# Nanobody variants against a Methanocaldococcus jannaschii protein

The target was the probable molybdopterin adenylyltransferase from Methanocaldococcus jannaschii.

Target sequence: MHKRIKNIKYAVVTVSDSRYNDLIKGKEVDDKSGKLLKKELNAKVYTIIPDNKNMIKGIVEHIVEFFDVDCIVFTGGTGIAERDVTVEALKEIIEKELDGFKIIFQKLSYEEVGFSAMLSRAMAGIYKGKIIYALPGSVNACRTALKIIKEETGHILGHLREG

Starting nanobody, numbered sequentially along the chain: QVQLVESGGGMVQPGGSLRLSCAASGFTFRGYDMSWVRRAPGKGPEWVSYINAFTGSTIYADSVKGRFTISRDNAKNTLYLQMNSLKPEDTALYYCARAIILEIRGPDYWGQGTQVTVSS

Computed backbone of the complex, before any changes:
């Protein structure tokens, strides 16, 4: 029986052109999904970046280099629009994809929104011993993902660190 | 041990300029967001400016926009505040501050401050 890692250290990254633009203009930023994740995961790191592949990959490397976290949670940029590039960016660096996360997330989403769940491109994967989740940008989607993340992240980390 | 040491303050006439420096040690400077905060006589702390470690983006309080410029030199572990067109209202003790959480421009560590006095 694999041990579950406790006291998991999280980083939260919101991907949004509009929220990033508001931030750099000094405006009040209403990042409900990012703040929900930050609070619920007691995240040590929280930031907002634009919908840009290089910045998504770059923030992963920055966090891995400078901060002691176990898990990075992205919210936003997972839809089907041309500017939605979070999943594509992360697939360029993920070492192993956790297909089970996507399946379970879509099952729970189906129970909440029906066939619209097929639009979800949520994913999870492994990079340099860290878990990376990519979530839709809505508060409801983040609440759904938190059920999975809070329950299983420690178990997944236990498998990664034990042989 | 995290250490932030401000310098470059002094007395200046209205319309003058000063450049503040903050020497950082005891942590990996280039990984952290940084801020300037000031405390005028008899008042609470006022956030002045912020610079993001990853994006390099900068944010300013309305009271200083267009007059102040925050910058950093990661090779020298130093944060700067260029203050132009100074006003008597800018008289305050200026602190260098380290931040890790973007939405909170308040610090997890502070320096001792450097005094700026703009004589009218």
């Amino acid at each position: 029986m694999h041990k579950r890692i406790k006291n998991i250290k999280y980083a939260v990254v919101t991907v949004s052109d509009s929220r990033y633009n508001d931030l750099i203009k000094g405006k009040e930023v209403d990042d409900k999904s990012g703040k929900l994740l930050k609070k619920e995961l007691n995240a040590k790191v929280y930031t907002i970046i634009p919908d840009n592949k290089n910045m998504i990959k770059g923030i992963v490397e920055h966090i891995v280099e400078f901060f002691d976290v176990d898990c990075i949670v992205f919210t936003g940029g997972t839809g089907i629009a041309e500017r939605d590039v979070t999943v594509e960016a992360l697939k360029e660096i993920i070492e192993k994809e956790l297909d089970g996360f996507k399946i379970i997330f879509q099952k729970l989403s189906y129970e909440e929104v029906g066939f619209s769940a097929m639009l979800s491109r949520a994913m999870a994967g492994i990079y340099k011993g860290k878990i990376i989740y990519a979530l839709p940008g809505s508060v409801n989607a983040c609440r759904t993902a938190l059920k999975i993340i809070k329950e299983e992240t420690g178990h997944i980390l236990g498998h990664l660190r034990e042989g | 041990q995290v250490q932030l040491v401000e310098s470059g303050g002094g007395m200046v006439q209205p319309g003058g300029s000063l450049r503040l420096s903050c020497a950082a040690s005891g942590f990996t400077f280039r990984g952290y967001d940084m801020s300037w905060v000031r405390r005028a006589p008899g008042k609470g702390p006022e956030w002045v400016s912020y610079i993001n470690a990853f994006t390099g983006s900068t944010i300013y309080a309305d009271s200083v926009k267009g007059r102040f410029t925050i910058s950093r030199d990661n090779a020298k572990n130093t944060l700067y505040l260029q203050m132009n067109s100074l006003k008597p209202e800018d008289t305050a003790l200026y602190y260098c501050a380290r931040a890790i959480i973007l939405e909170i421009r308040g610090p997890d560590y502070w320096g001792q401050g450097t005094q700026v006095t703009v004589s009218s």

All structures and binding outcomes here were computed predictions, and none came from an assay.

1. The first variant combined T55I in CDR2 with I101L in CDR3. The starting nanobody could not be placed reliably, so the old contacts were unknown. The pair merited a look because it improved predicted binding, and it became the baseline. I55 lay against target Y20 and M55, and L101 against target V45, T47, H62 and F67. Either hydrophobic contact may have helped settle the pose.

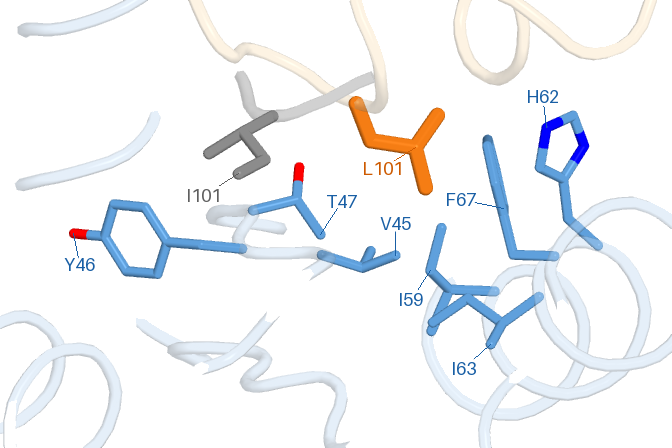
I101L near target V45, T47, H62 and F67, with the old binder overlaid on the new pose (old side chain gray, new orange, target blue). In every panel, a dashed line is a polar contact in that particular model; the description keeps to bonds found in a majority of the models.

2. I55W replaced the isoleucine touching target Y20 and M55. Benchmarked against the baseline, this variant ranked higher for predicted binding and was kept. W55 retained both contacts, reached target I49 and hydrogen-bonded to target Y20. Nonpolar surface combined with a hydrogen-bond donor may suit this site better than a purely aliphatic side chain.

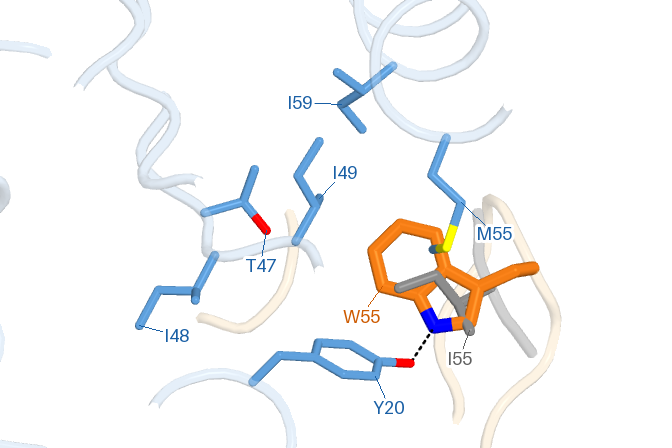
I55W beside target Y20, I49 and M55.

3. N52F and G106S changed two residues with no stable target contact. In the calculations, the pair appeared to boost binding, and both swaps were carried forward. F52 packed against target L23, while S106 still had no steady partner. Binder S57 gained a hydrogen bond to target Y20, and L101 lost target H62. Covering the target's leucine with an aromatic ring was the likelier benefit.

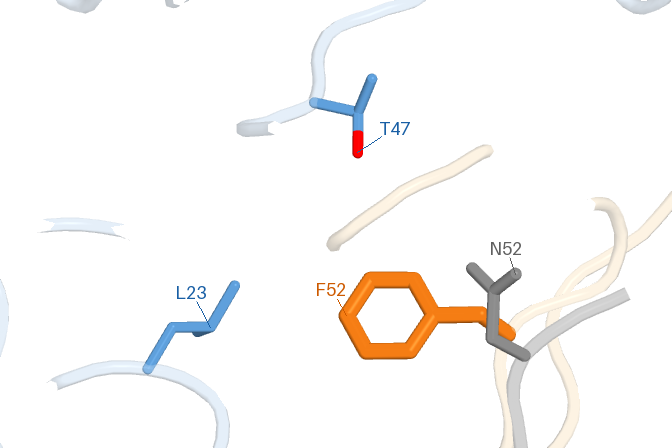
N52F near target L23 and T47.

4. F52N and L101I reverted the residue on target L23 and the one on target V45, T47 and F67. Predicted recognition was far poorer than in the baseline, which stood. I101 kept the same partners, but N52 had none, and binder F54 slipped off target M55 and G58. This suggested a loosened CDR2, although the variant did not separate the swaps.

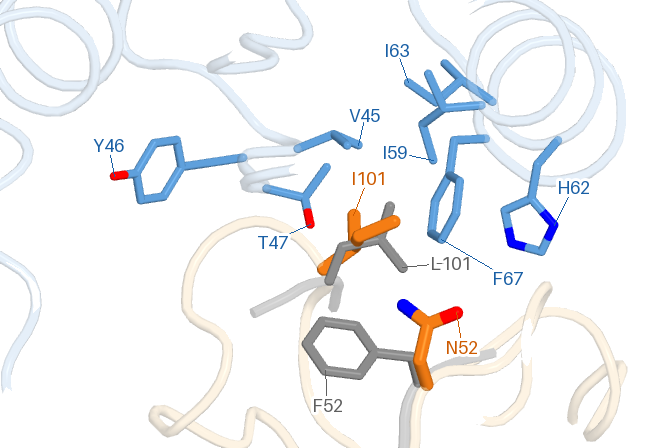
L101I and F52N, with target V45, T47 and F67.

5. F54H altered the ring lying on target M55, G58, I59 and H62, and L102F the leucine touching target L23, Y46, T47 and I48. Modelled binding fell far below the baseline, and both swaps were dropped. H54 hydrogen-bonded to the backbone of target I59 but lost target M55 and H62. F102 kept target L23 and formed a backbone hydrogen bond with target Y46. The new bonds apparently could not replace the lost packing.

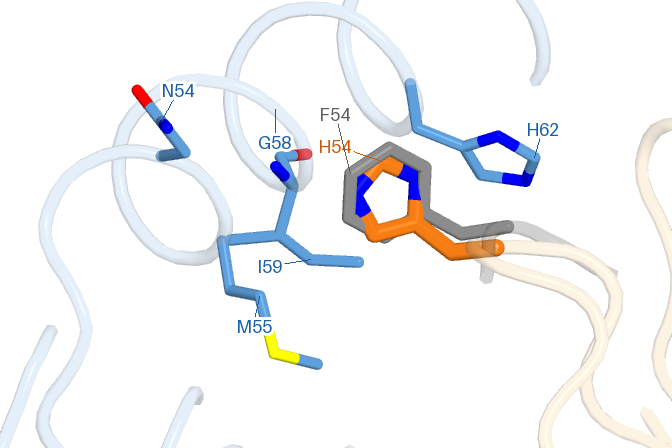
F54H beside target M55, G58, I59 and H62.

6. L102A shortened the leucine contacting target L23, Y46, T47 and I48. It deserved attention because it slightly improved predicted binding, making it the new baseline. A102 still touched target L23 and T47, and binder R105 gained a hydrogen bond to the backbone of target G26, though other contacts were lost. A small residue may have let CDR3 settle more easily.

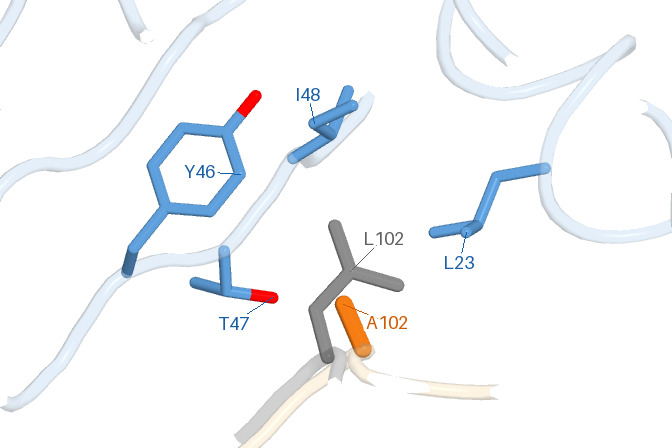
L102A among target L23, Y46, T47 and I48.

7. A53T changed a residue grazing target H62, and I100D one resting on target V45 and F67. Against the baseline, the variant ranked far lower for predicted binding and was discarded. T53 remained marginal, while D100 made no stable contact. A charge facing a hydrophobic patch was the probable cost, though A53T could have contributed.

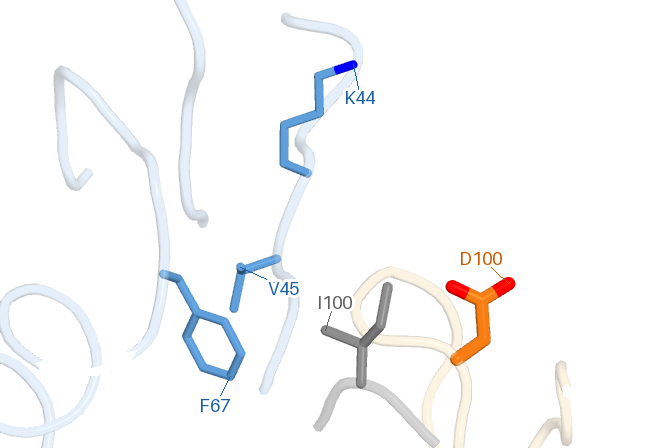
I100D near target K44, V45 and F67.

8. W55T came with R105N. W55 had touched target Y20, I49 and M55, while R105 had bonded to the backbone of target G26 and formed a salt bridge with target E28. The pair appeared neutral in the calculations and was not adopted. T55 kept only target M55, and N105 had no steady partner. New contacts, including a salt bridge from binder E103 to target K35, may have compensated.

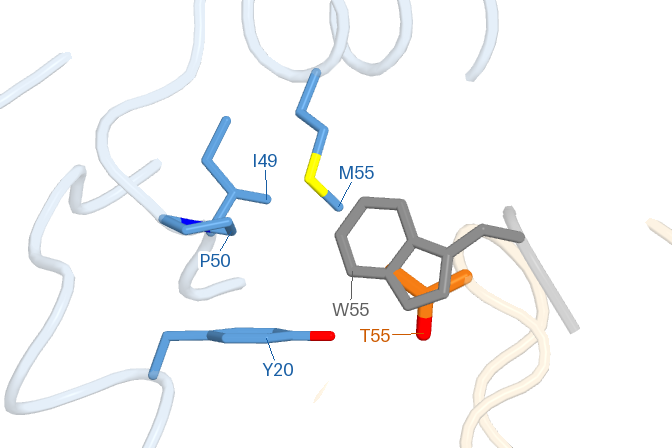
W55T beside target Y20, I49 and M55.

9. L101W enlarged the leucine seated against target T47, H62 and F67. Predicted recognition was poorer than in the baseline, so leucine stayed. W101 lay on target K38 and Y46 instead, and binder I100 lost target V45. The indole was probably too bulky for the leucine's site.

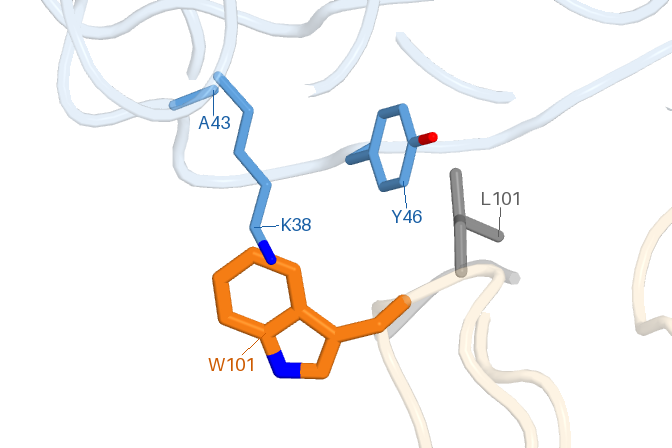
L101W near target K38, A43 and Y46, with the old binder overlaid on the new pose.

10. F54Y added a hydroxyl to the ring on target M55, G58, I59 and H62, while L101D replaced the leucine on target T47, H62 and F67. Modelled binding paralleled the baseline, which was retained. Y54 preserved the ring's packing and hydrogen-bonded to the backbone of target N54. D101 touched target Y46 and formed a salt bridge with target K38, which may have offset the lost hydrophobic contacts.

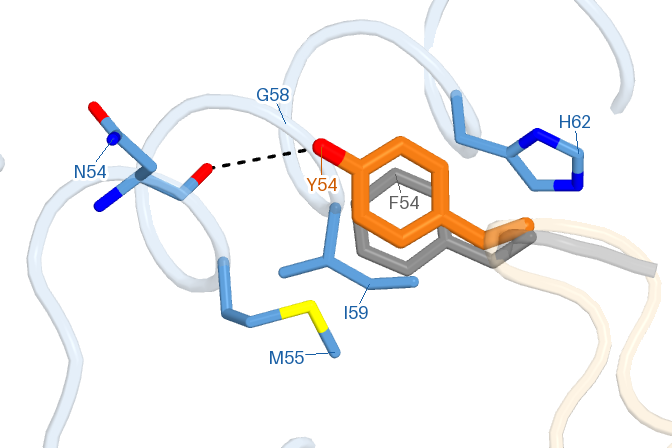
F54Y beside target N54, M55, G58, I59 and H62.

11. F54V and L101A trimmed those same two residues, which had covered the target helix from M55 to H62 along with target T47 and F67. The pair merited a look because it severely impaired predicted binding, and it was rejected. V54 reached only target H62, and A101 only target Y46. Less buried nonpolar surface was the likely cause, with each swap's share unresolved.

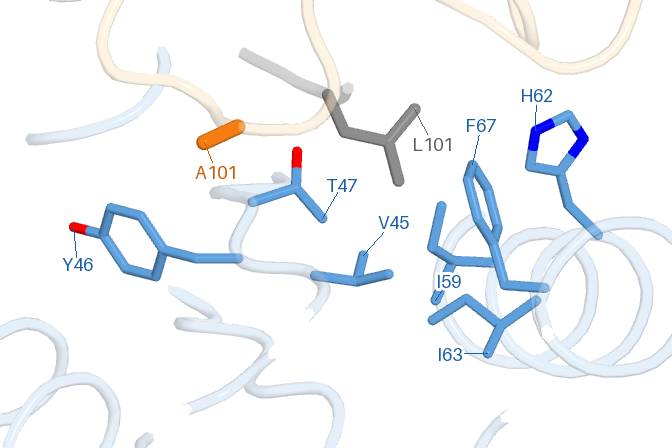
L101A with target Y46, T47, H62 and F67.

12. F52N alone removed the ring resting on target L23. Benchmarked against the baseline, it ranked far lower for predicted binding, so F52 stayed. N52 made no lasting contact, binder A102 also lost target L23, and binder R105 lost its salt bridge. This isolated the importance of F52, which probably shielded the target's leucine as a small polar amide could not.

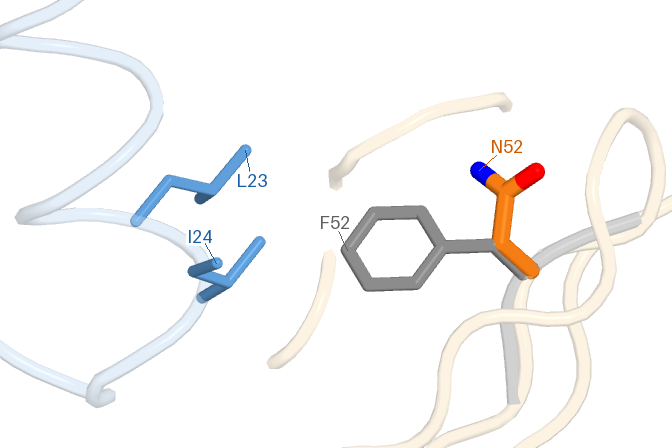
F52N near target L23 and I24.

13. T28M changed a CDR1 residue touching target F66, and F54Y the ring on target M55, G58, I59 and H62. The computed effect appeared neutral, and neither swap was kept. Both residues held their partners, and Y54 added hydrogen bonds to the backbone of target N54, M55 and I59. The ring's packing seemed to matter more than the added hydroxyl.

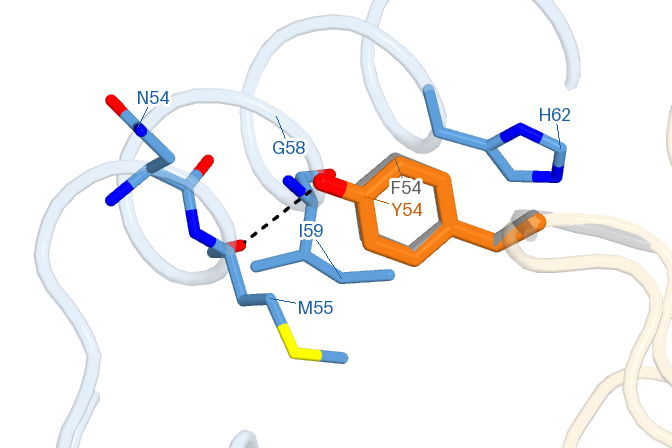
F54Y with target N54, M55, G58, I59 and H62.

14. I100V shortened the isoleucine on target V45 and F67. Predicted recognition was about equal to that of the baseline, which remained. V100 kept target V45 but lost target F67, suggesting that a smaller hydrophobic residue was enough here.

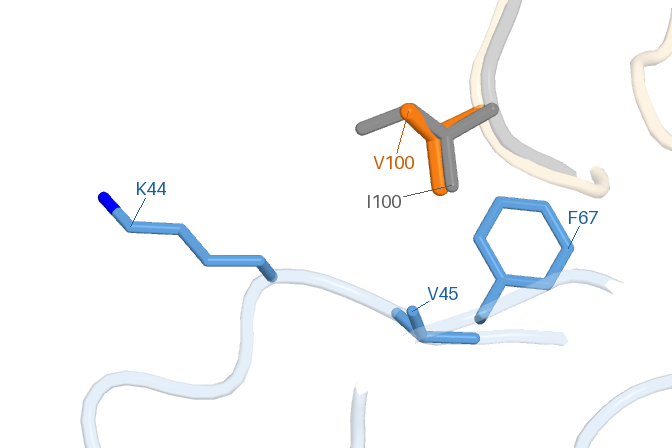
I100V near target K44, V45 and F67.

15. W55D replaced the indole on target Y20, I49 and M55, and L101I reshaped the residue on target T47, H62 and F67. Modelled binding underperformed the baseline, and the variant was set aside. D55 still hydrogen-bonded to target Y20 but packed only on target M55, while I101 traded target H62 for Y46. A charge beside the target's methionine may have been unfavorable, but neither swap was tested alone.

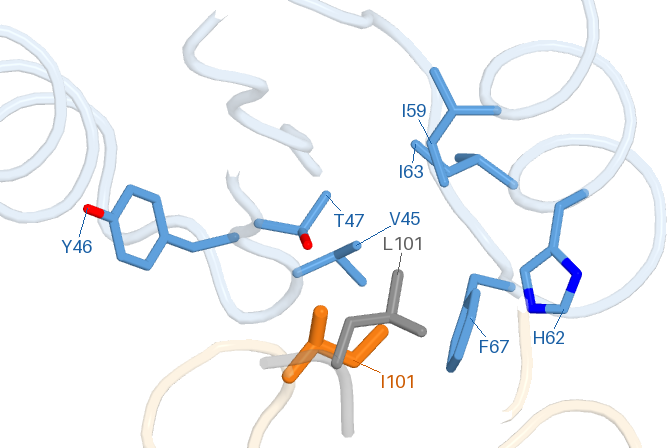
L101I among target Y46, T47, H62 and F67.

16. F54G removed the side chain covering target M55, G58, I59 and H62. The swap was notable because it greatly impaired predicted binding, and F54 was retained. G54 only brushed target H62. Having no side chain, target G58 probably leaves a hollow on the helix that an aromatic ring fills.

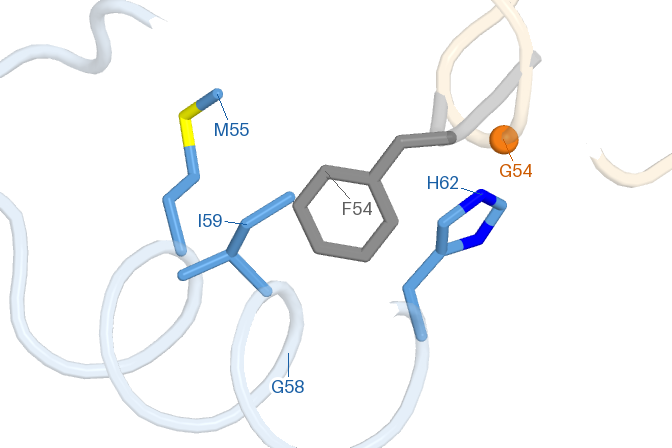
F54G beside target M55, G58, I59 and H62.

17. A102G removed the methyl touching target L23 and T47. The variant ranked about level with the baseline for predicted binding, and alanine stayed. G102 only grazed those residues, while binder L101 gained target V45. Position 102 seemed to need little side-chain packing of its own.

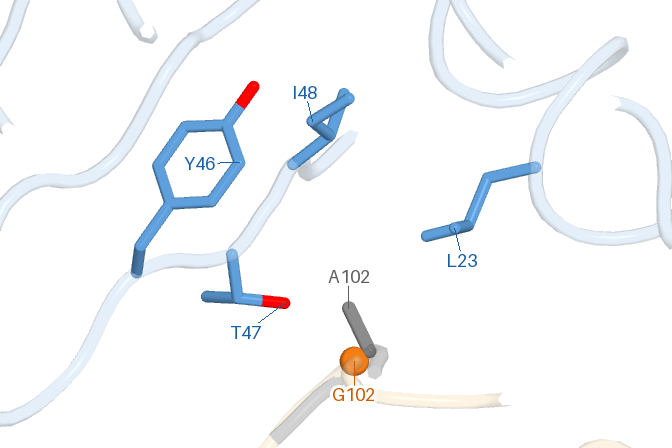
A102G among target L23, Y46, T47 and I48.

18. F54G and W55D replaced the adjacent aromatics that together covered target Y20, I49, M55, G58, I59 and H62. In the calculations, the pair appeared to compromise binding severely, and it was dropped. The nanobody could no longer be placed reliably. Losing both rings probably removed too much of the hydrophobic surface of CDR2.

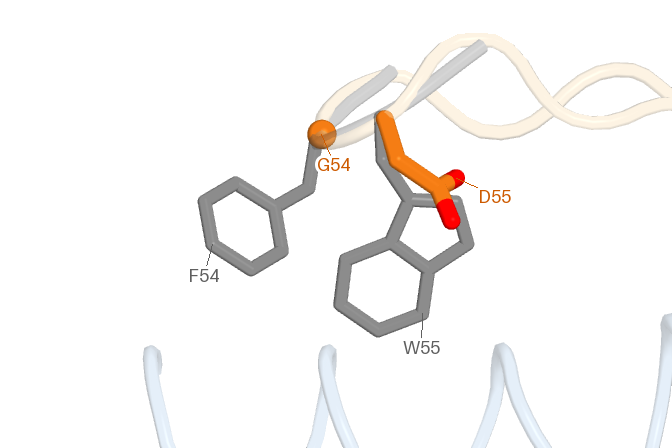
F54G and W55D, with the old binder overlaid on the new pose and no target residue near enough to draw.

19. W55T shrank the residue on target Y20, I49 and M55, and A102G the one on target L23 and T47. Predicted recognition roughly equalled that of the baseline, which was left unchanged. T55 packed on target Y20 and M55 and kept the hydrogen bond, while G102 made only glancing contacts. Threonine's methyl and hydroxyl may have supplied enough of the indole's mixed chemistry.

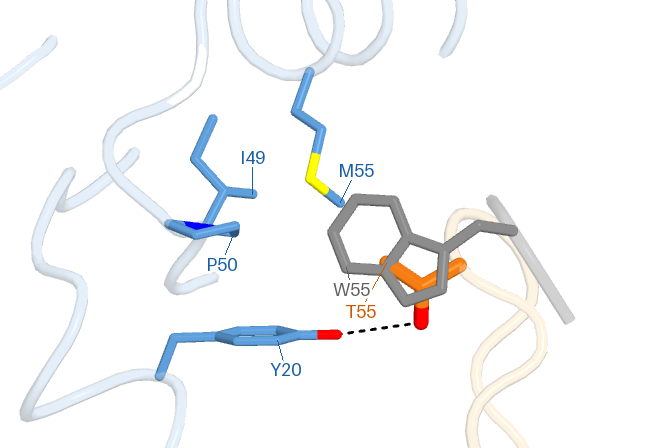
W55T with target Y20, I49, P50 and M55.

The best design was variant 6, carrying N52F, T55W, I101L, L102A and G106S. Its predicted binding ranked far above that of the start, and its interface was modelled with moderate confidence.

Final sequence: QVQLVESGGGMVQPGGSLRLSCAASGFTFRGYDMSWVRRAPGKGPEWVSYIFAFWGSTIYADSVKGRFTISRDNAKNTLYLQMNSLKPEDTALYYCARAILAEIRSPDYWGQGTQVTVSS

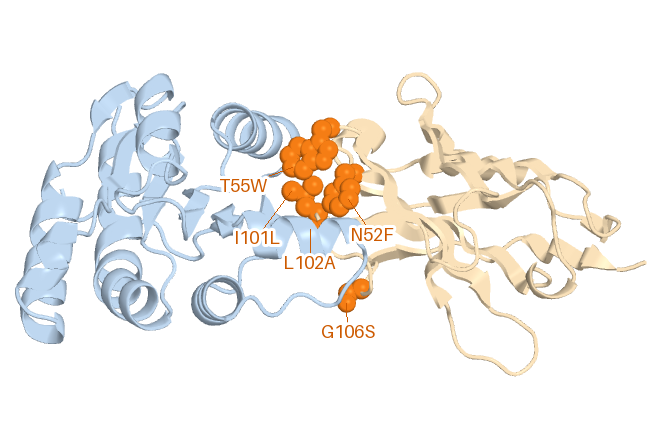
The final complex, with the target pale blue, the binder pale orange and side chains that differ from the start as orange spheres.

The predictions favored a largely hydrophobic interface built from CDR2 and CDR3. The clearest needs were F52 over target L23 and phenylalanine or tyrosine at binder position 54, against the target helix around G58. Binder position 55 favored tryptophan over isoleucine beside target Y20, though threonine was tolerated in paired swaps. In CDR3, the models favored isoleucine or valine at 100 against target V45, leucine at 101 against target T47 and F67, and a small residue at 102. Aspartate at 101 was tolerated alongside F54Y, where it reached target K38.

The predictions argued against removing the ring at binder position 52 or 54, or placing tryptophan at 101. On the weaker evidence of paired swaps, they also disfavored histidine at 54 and aspartate at 55 or 100.